Side-chain changes in a minibinder for ParE

A lone tryptophan sits on a strand beside an otherwise mostly helical site on our target, the plasmid stabilization protein ParE. We follow a ranked series of variants of an 88-residue minibinder against that site. Every structure and binding outcome here is a computational estimate, and none has been measured.

The target sequence is: MRIVWTVCARQKRDQAIEYVAQESLRPAFNQLNEIELQADRLLEHPNMGRPGKIRGTRELVIRHTPFIIGCRVKGDVVQIVRFLHGAQNR

The starting binder is: NPEDKKILSEEEIKAIVKEQEELLKEIKKFFEERRKKSEDAAYIGRLAIDIHIKMAKKLIKRAEISGSEEGKKKLEEILKELKELLKQ

The two are predicted to dock like this:
């Protein structure tokens, strides 16, 4: 099992973290660390989270952050296909 | 940005420098743990360094307008270390 971020999801993640960093470095660093650590749990638990809005996907709420990732299992890959703020309309 | 133009006391600048020194230690560990883990983990490590570099540059300007030469020097040393890490 391995994790792959789509270009779009990676860009959304980086943009969100860079926006948080404009206000304060410590929260940006903590949130980036939480995203990576909690996404890595998909390696052992690839079907964790709740059913996603798009068929065949799941949503993982990243604890201690306002973020949600959308993912799907494709062979031996967990593909992260969405990154969004929890206040956004899904 | 009015916040970027505020004059800080020496005590405030010393506190900022201490925090940045602590973050530098954390960033070094964060980057080293990810450097050879995977392509995305290595990228995340470099992103954290780049974010810290941007903040350090802002803080150097803040120390300069506040008249703190010692604070500016220490922040410039931190910036240099961050840039060296990014080269790895």
């Amino acid at each position: 099992m391995r994790i792959v971020w789509t270009v779009c999801a990676r860009q959304k993640r980086d943009q969100a973290i860079e926006y948080v960093a404009q206000e304060s470095l410590r929260p940006a660093f903590n949130q980036l660390n939480e995203i990576e650590l909690q996404a890595d749990r998909l390696l052992e638990h690839p079907n964790m989270g709740r059913p996603g809005k798009i068929r065949g996907t799941r949503e993982l709420v990243i604890r201690h952050t306002p973020f949600i990732i959308g993912c799907r299992v494709k062979g031996d890959v967990v593909q992260i296909v969405r990154f969004l703020h929890g206040a956004q309309n899904r | 940005n009015p916040e970027d133009k505020k004059i800080l006391s020496e005590e405030e600048i010393k506190a900022i420098v201490k925090e940045q020194e602590e973050l530098l230690k954390e960033i070094k560990k964060f980057f080293e743990e990810r450097r050879k883990k995977s392509e995305d983990a290595a990228y995340i490590g470099r992103l954290a360094i780049d974010i810290h570099i941007k903040m350090a540059k802002k803080l150097i300007k803040r120390a300069e307008i506040s008249g703190s030469e010692e604070g500016k020097k220490k922040l410039e040393e931190i910036l240099k270390e961050l840039k060296e890490l990014l080269k790895q």

The binder lays two helices across ParE's hydrophobic Leu25, Phe29 and Leu32, and reaches the charged residues around them as well as that tryptophan, Trp5. We compare each mutant with the baseline, meaning the best design so far.

We begin in the binder's first helix with p.Phe30Tyr, and predicted affinity decreases. Both rings rest against ParE's Phe29 and Asn33, and the added hydroxyl forms a hydrogen bond to its Glu36. That bond may not repay the cost of taking polar groups out of water. We keep phenylalanine.

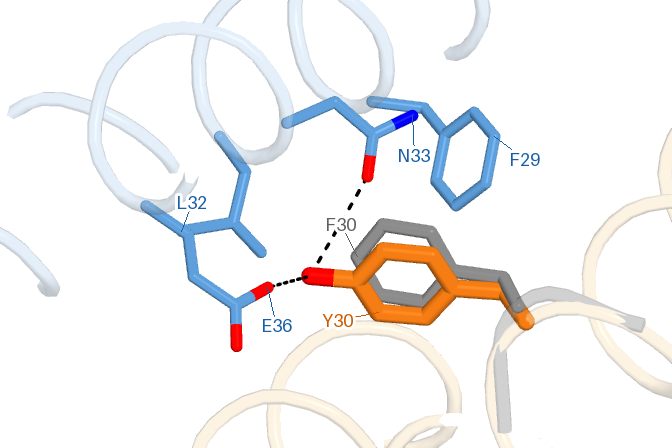
The p.Phe30Tyr mutation, with the old side chain in gray, the new one in orange, and ParE's Phe29, Leu32, Asn33 and Glu36 in blue. The close-ups each come from a single predicted structure, whose polar contacts are dashed; a bond that most other predictions lack is treated as absent in the text.

In the second helix, p.Leu47Val is expected to hurt. Valine still meets the target's Asp14 and Leu32, as leucine does, but the binder's Asp40 loses its salt bridge to ParE's Arg13. A shorter, beta-branched side chain plausibly fits less snugly and suits a helix less well, so leucine stays.

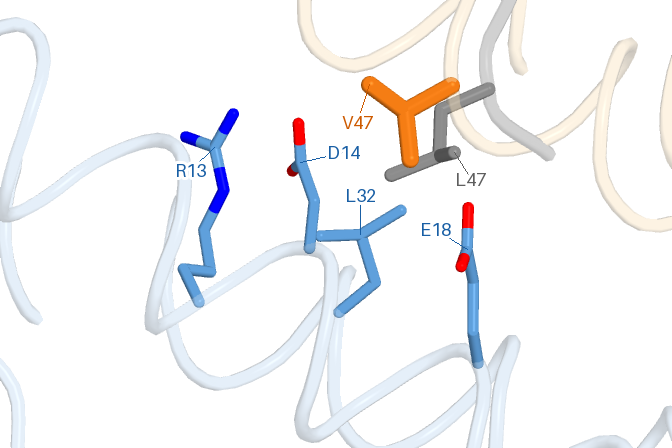
The p.Leu47Val mutation beside ParE's Arg13, Asp14, Glu18 and Leu32.

Reversing a charge on that helix with p.Asp50Lys brings a predicted gain. The aspartate lies near the target's Glu18, negative against negative, whereas lysine has no lasting contact with ParE. Relief of repulsion is the likely benefit, and it comes even though the binder's Ile51 loses touch with ParE's Leu25. This mutant becomes the baseline.

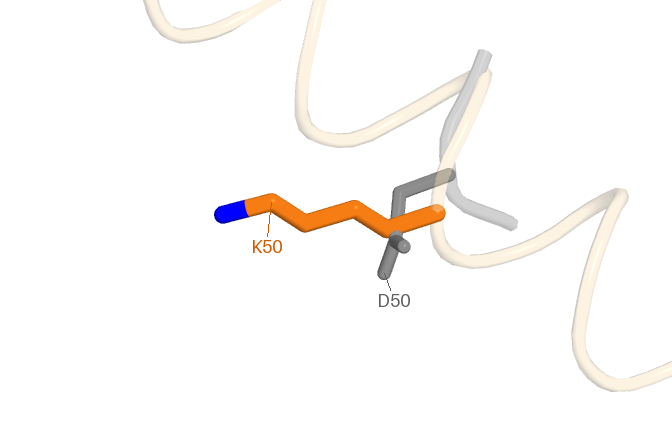
The p.Asp50Lys mutation, with no target residue near enough to be drawn.

With p.Ala48Met, also in the second helix, we get a predicted loss. Alanine sits against ParE's Phe29, and methionine extends to Leu32 as well. The binder's Leu23 and Ile51 also pick up the target's Arg26 and Leu25, respectively. Added contacts do not explain a loss, though crowding might. Alanine remains.

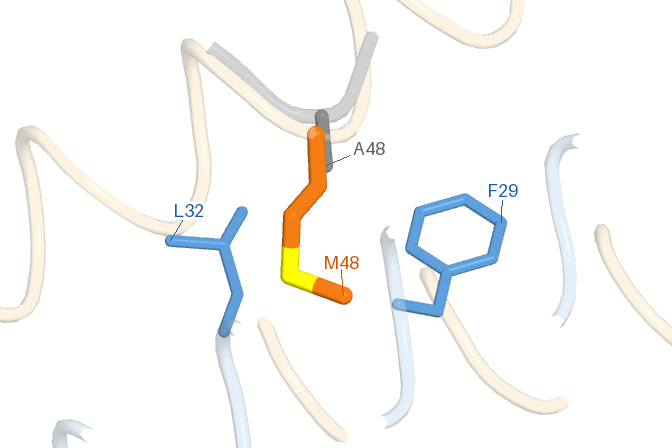
The p.Ala48Met mutation with the target's Phe29 and Leu32.

Back in the first helix, p.Phe30Met leaves predicted affinity about level. In this baseline phenylalanine leans on ParE's Asn33, which methionine only grazes, while the binder's Leu23 gains contact with the target's Arg26. The ring seems dispensable, but the baseline stands.

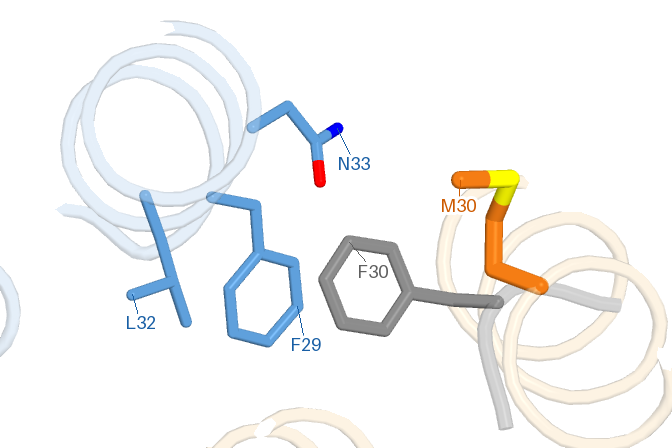
The p.Phe30Met mutation near ParE's Phe29, Leu32 and Asn33.

The second-helix mutation p.His52Leu is expected to hurt badly. Histidine nestles against the target's Leu25, and leucine finds no stable partner. The binder's Ile51 also leaves ParE's Glu18, and a new salt bridge from binder Glu19 to target Arg26 fails to compensate. Histidine's flat shape or polarity may matter more than hydrophobicity, and we retain it.

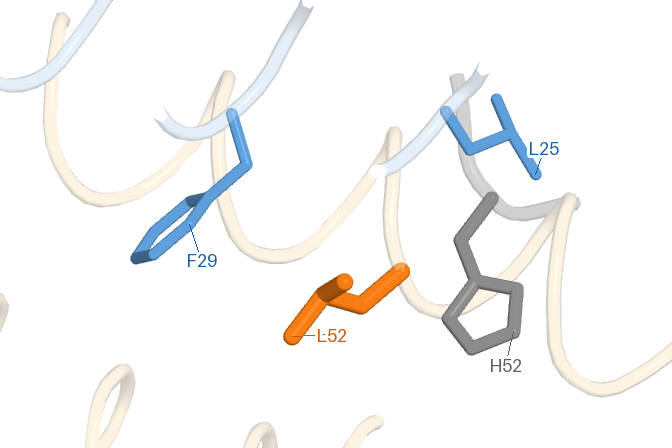
The p.His52Leu mutation alongside ParE's Leu25 and Phe29.

For p.Arg34Tyr, in the first helix, predicted affinity decreases sharply. Arginine donates a hydrogen bond to the target's Asn33 and lies along Glu36, forming a salt bridge with it. With tyrosine, the binder cannot be placed reliably, so we have no new contacts to read. Presumably a rigid, neutral ring cannot replace that flexible positive charge, and arginine stays.

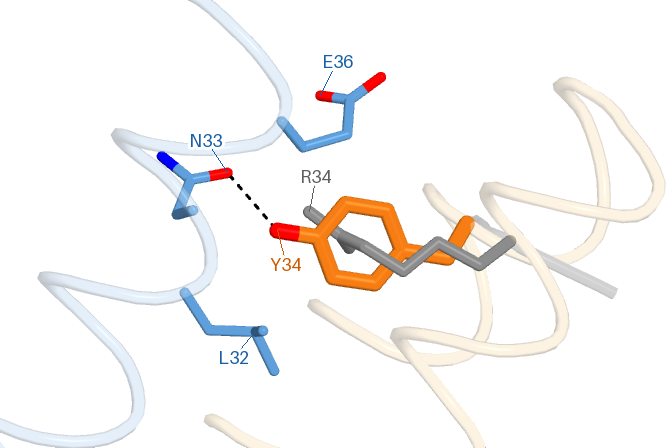
The p.Arg34Tyr mutation with ParE's Leu32, Asn33 and Glu36.

Earlier in that helix, p.Leu23Phe makes no appreciable difference in silico. Leucine touches ParE's Leu25, and phenylalanine adds Arg26. Elsewhere, binder Ile51 meets target Ala21, and binder Lys58 hydrogen-bonds to the backbone of target Gln22. These additions bring no clear advantage, so we leave the mutation behind.

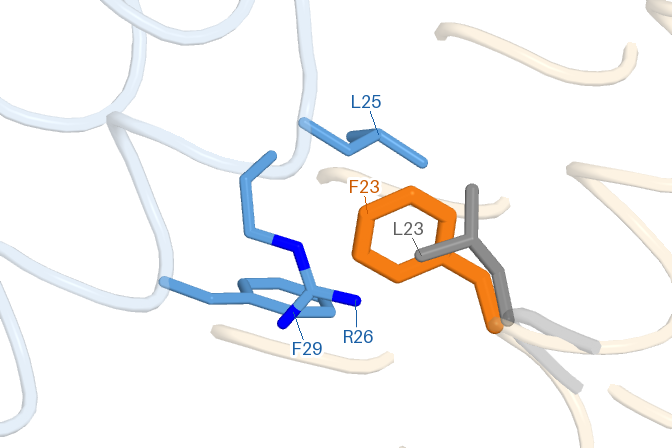
The p.Leu23Phe mutation beside the target's Leu25, Arg26 and Phe29.

In the second helix, p.Ile51Lys gives a large predicted loss. Isoleucine fits against ParE's Glu18 and Phe29, while the mutant yields no trustworthy bound arrangement. You might expect lysine to pair with the glutamate, but nonpolar packing beside the aromatic ring probably matters more. We keep isoleucine.

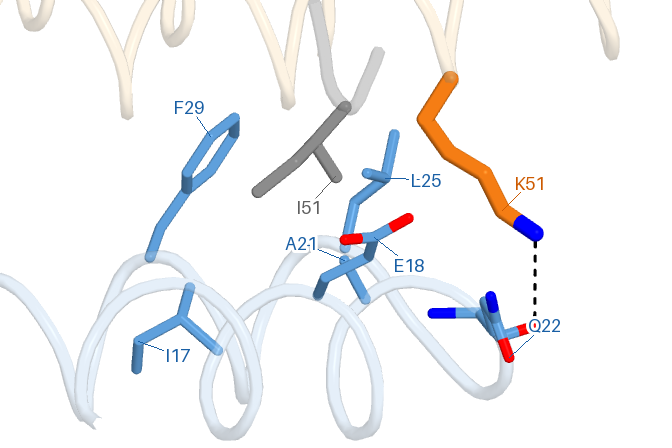
The p.Ile51Lys mutation among ParE's Ile17, Glu18, Ala21, Gln22, Leu25 and Phe29.

One turn along, p.Met55Asn underperforms the baseline in silico and is set aside. Both side chains contact the target's Leu25, but the binder's Ile51 shifts from ParE's Glu18 to Leu25. That rearrangement could contribute, although the contact at position 55 itself offers no explanation.

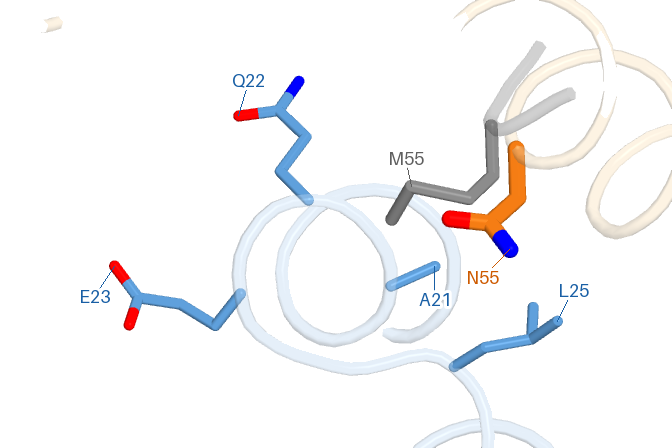
The p.Met55Asn mutation near ParE's Ala21, Gln22, Glu23 and Leu25.

Near the start of the second helix, p.Ala41Leu is expected to hurt considerably. Alanine just brushes the target's Glu36, and leucine presses against it. The first helix gains packing on ParE's Arg26 and Phe29, but binder Lys37 loses its salt bridge to target Asp40, and binder Ile44 and Ile51 part from target Glu36 and Glu18, respectively. The extra bulk appears to change how the binder sits, so alanine stays.

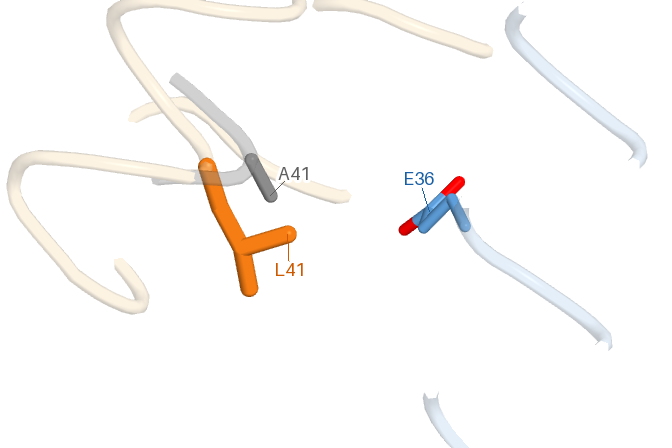
The p.Ala41Leu mutation next to the target's Glu36.

Toward the other end of that helix, p.Lys58Ser decreases predicted affinity steeply. Lysine makes only glancing contact with ParE's Gln22, serine holds on to nothing in the target, and binder Ile51 gains target Leu25. These modest changes do not account for so large an effect. Lysine is retained.

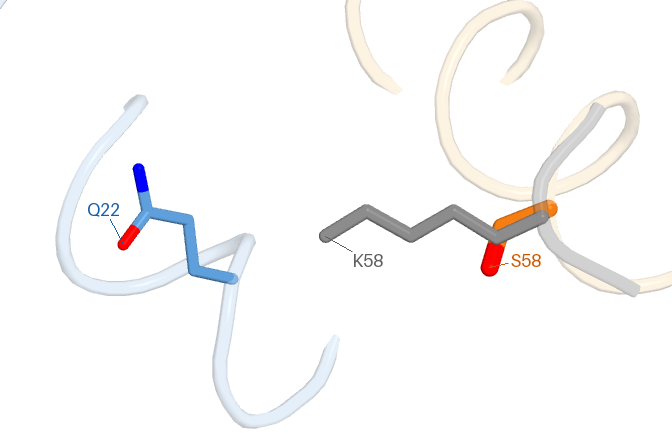
The p.Lys58Ser mutation with ParE's Gln22.

On the binder's second helix again, p.Asp40Leu produces a heavy predicted loss. The aspartate forms salt bridges with the target's Arg10 and Arg13, and with leucine the modelled complex is too uncertain to interpret. Those arginines most likely need a negative partner, which leucine cannot supply. The baseline holds.

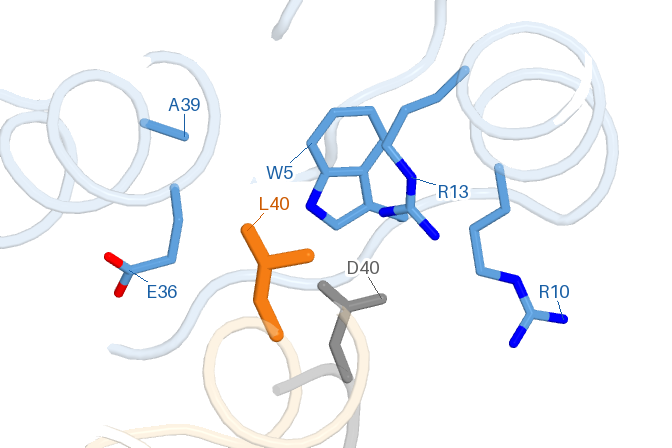
The p.Asp40Leu mutation amid ParE's Trp5, Arg10, Arg13, Glu36 and Ala39.

Returning to binder position 55, p.Met55Tyr is predicted to be roughly neutral. Tyrosine rests on ParE's Leu25 just as methionine does. The ring apparently has room but finds nothing extra to do, and we stay with methionine.

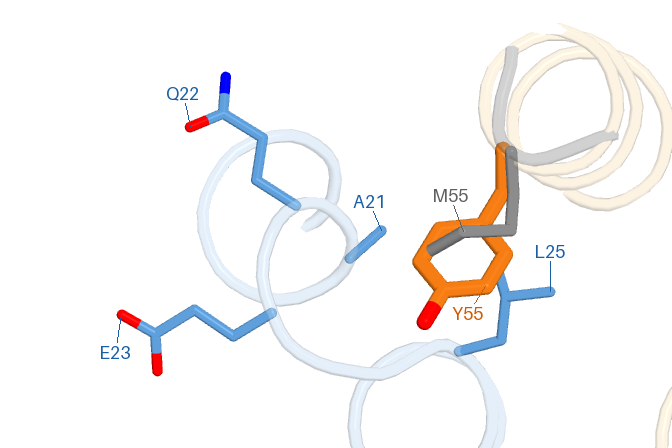
The p.Met55Tyr mutation beside the target's Ala21, Gln22, Glu23 and Leu25.

The p.His52Arg mutant underperforms by a wide margin in silico. Where histidine lies against the target's Leu25, arginine leaves us without a dependable picture of the complex. Since both a hydrophobic and a charged replacement fare poorly, the fit may depend on histidine's compact ring, which we keep.

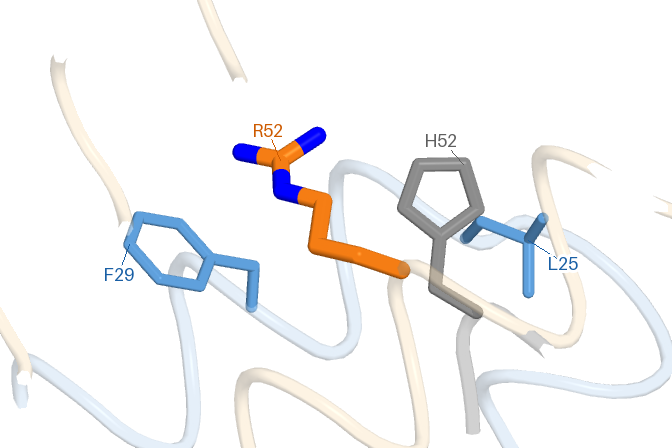
The p.His52Arg mutation near ParE's Leu25 and Phe29.

With p.Asp40Glu in the binder, predicted affinity increases. Glutamate preserves the salt bridges to ParE's Arg10 and Arg13 and also lies against Trp5, a contact that aspartate lacks in the current baseline. Taken with the leucine result, this suggests that the charge is needed and the extra methylene improves its reach. Glu40 joins Lys50 in the baseline.

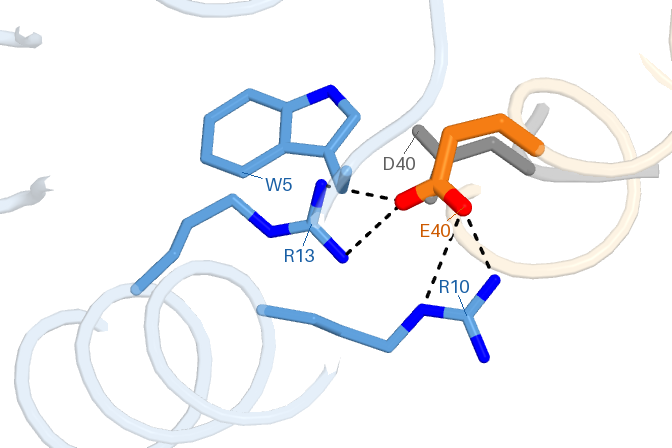
The p.Asp40Glu mutation with the target's Trp5, Arg10 and Arg13.

In the first helix, p.Phe30Asn is expected to help. Phenylalanine now contacts ParE's Leu32 and Asn33, whereas asparagine scarcely reaches Asn33, so the contacts alone do not explain the gain. With tyrosine worse and methionine level on earlier baselines, one reading is that this position prefers less bulk. We carry Asn30 forward.

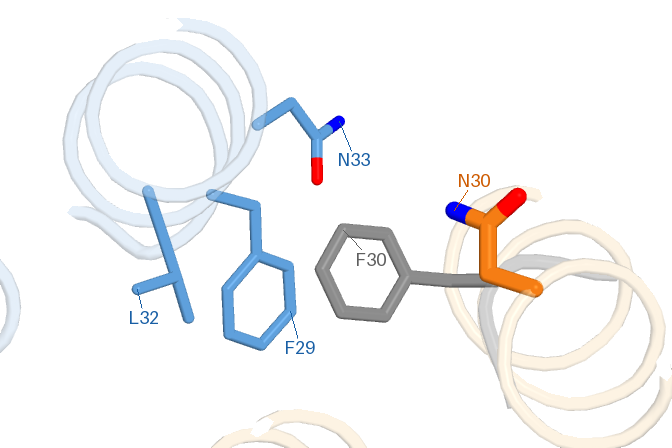
The p.Phe30Asn mutation alongside ParE's Phe29, Leu32 and Asn33.

In the second helix, p.Tyr43Arg roughly ties with the baseline in silico. Tyrosine lies against the target's Arg10 and Asp14 and hydrogen-bonds to the latter. Arginine keeps only the Arg10 contact, bringing like charges together. Meanwhile binder Leu23 gains target Phe29, and binder Leu47 gains target Ile17 and Glu18, which may offset the cost. Tyrosine stays.

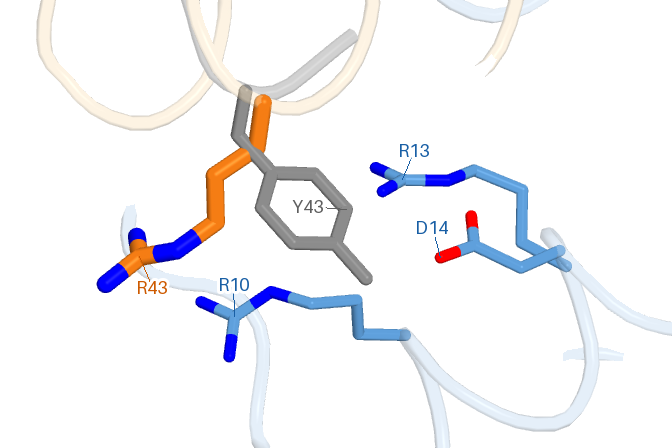
The p.Tyr43Arg mutation beside ParE's Arg10, Arg13 and Asp14.

With p.Met55Ser, predicted affinity is essentially unchanged, and the baseline stands. Serine, like methionine, touches ParE's Leu25, and the binder's His52 gains contact with the target's Phe29. Because both serine and tyrosine are tolerated, neither size nor polarity alone explains the earlier loss with asparagine.

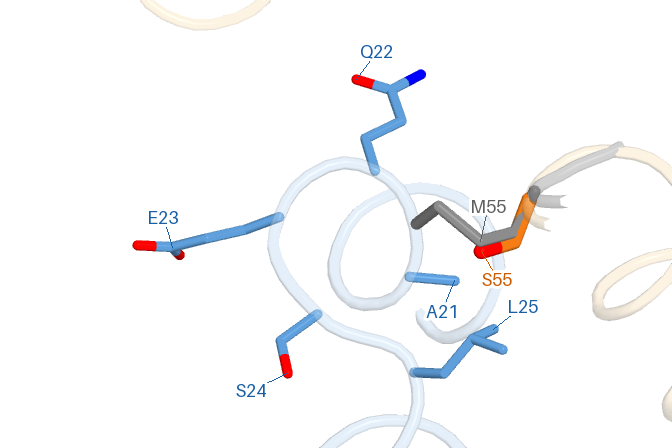
The p.Met55Ser mutation near ParE's Ala21, Gln22, Glu23, Ser24 and Leu25.

The best design overall carries p.Phe30Asn, p.Asp40Glu and p.Asp50Lys. It far outperforms the start in silico, and its interface is predicted with confidence.

Its sequence is: NPEDKKILSEEEIKAIVKEQEELLKEIKKNFEERRKKSEEAAYIGRLAIKIHIKMAKKLIKRAEISGSEEGKKKLEEILKELKELLKQ

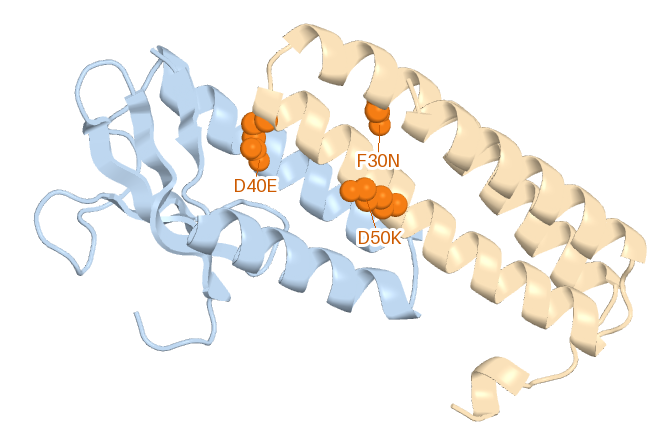
The whole final complex, with ParE in pale blue, the binder in pale orange, and the side chains that differ from the start as orange spheres.

So what does ParE want from a binder? The predictions favor complementary charge: an acid at binder position 40, preferably glutamate, facing the target's Arg10, Arg13 and Trp5, and arginine at 34 facing its Asn33 and Glu36. They prefer lysine to aspartate at 50, near ParE's Glu18. The binder's Glu26 and Lys37 supply further salt bridges and its Ile44 adds packing, though none of these is varied here.

Along the second helix, the predictions favor leucine at 47 against ParE's Asp14, alanine at 48 and isoleucine at 51 against its Phe29, and histidine at 52 against its Leu25. They also favor lysine at 58, which reaches the backbone of the target's Gln22 in the final model. In the first helix, asparagine does best of the residues tried at 30. Binder positions 23, 43 and 55 allow some latitude, apart from asparagine at 55.

The changes to avoid, by these predictions, are removing the charge at binder positions 34, 40 or 58, adding one at 51, shortening 47, replacing the histidine at 52, and putting bulk at 41 or 48, even when the larger side chain touches more of ParE.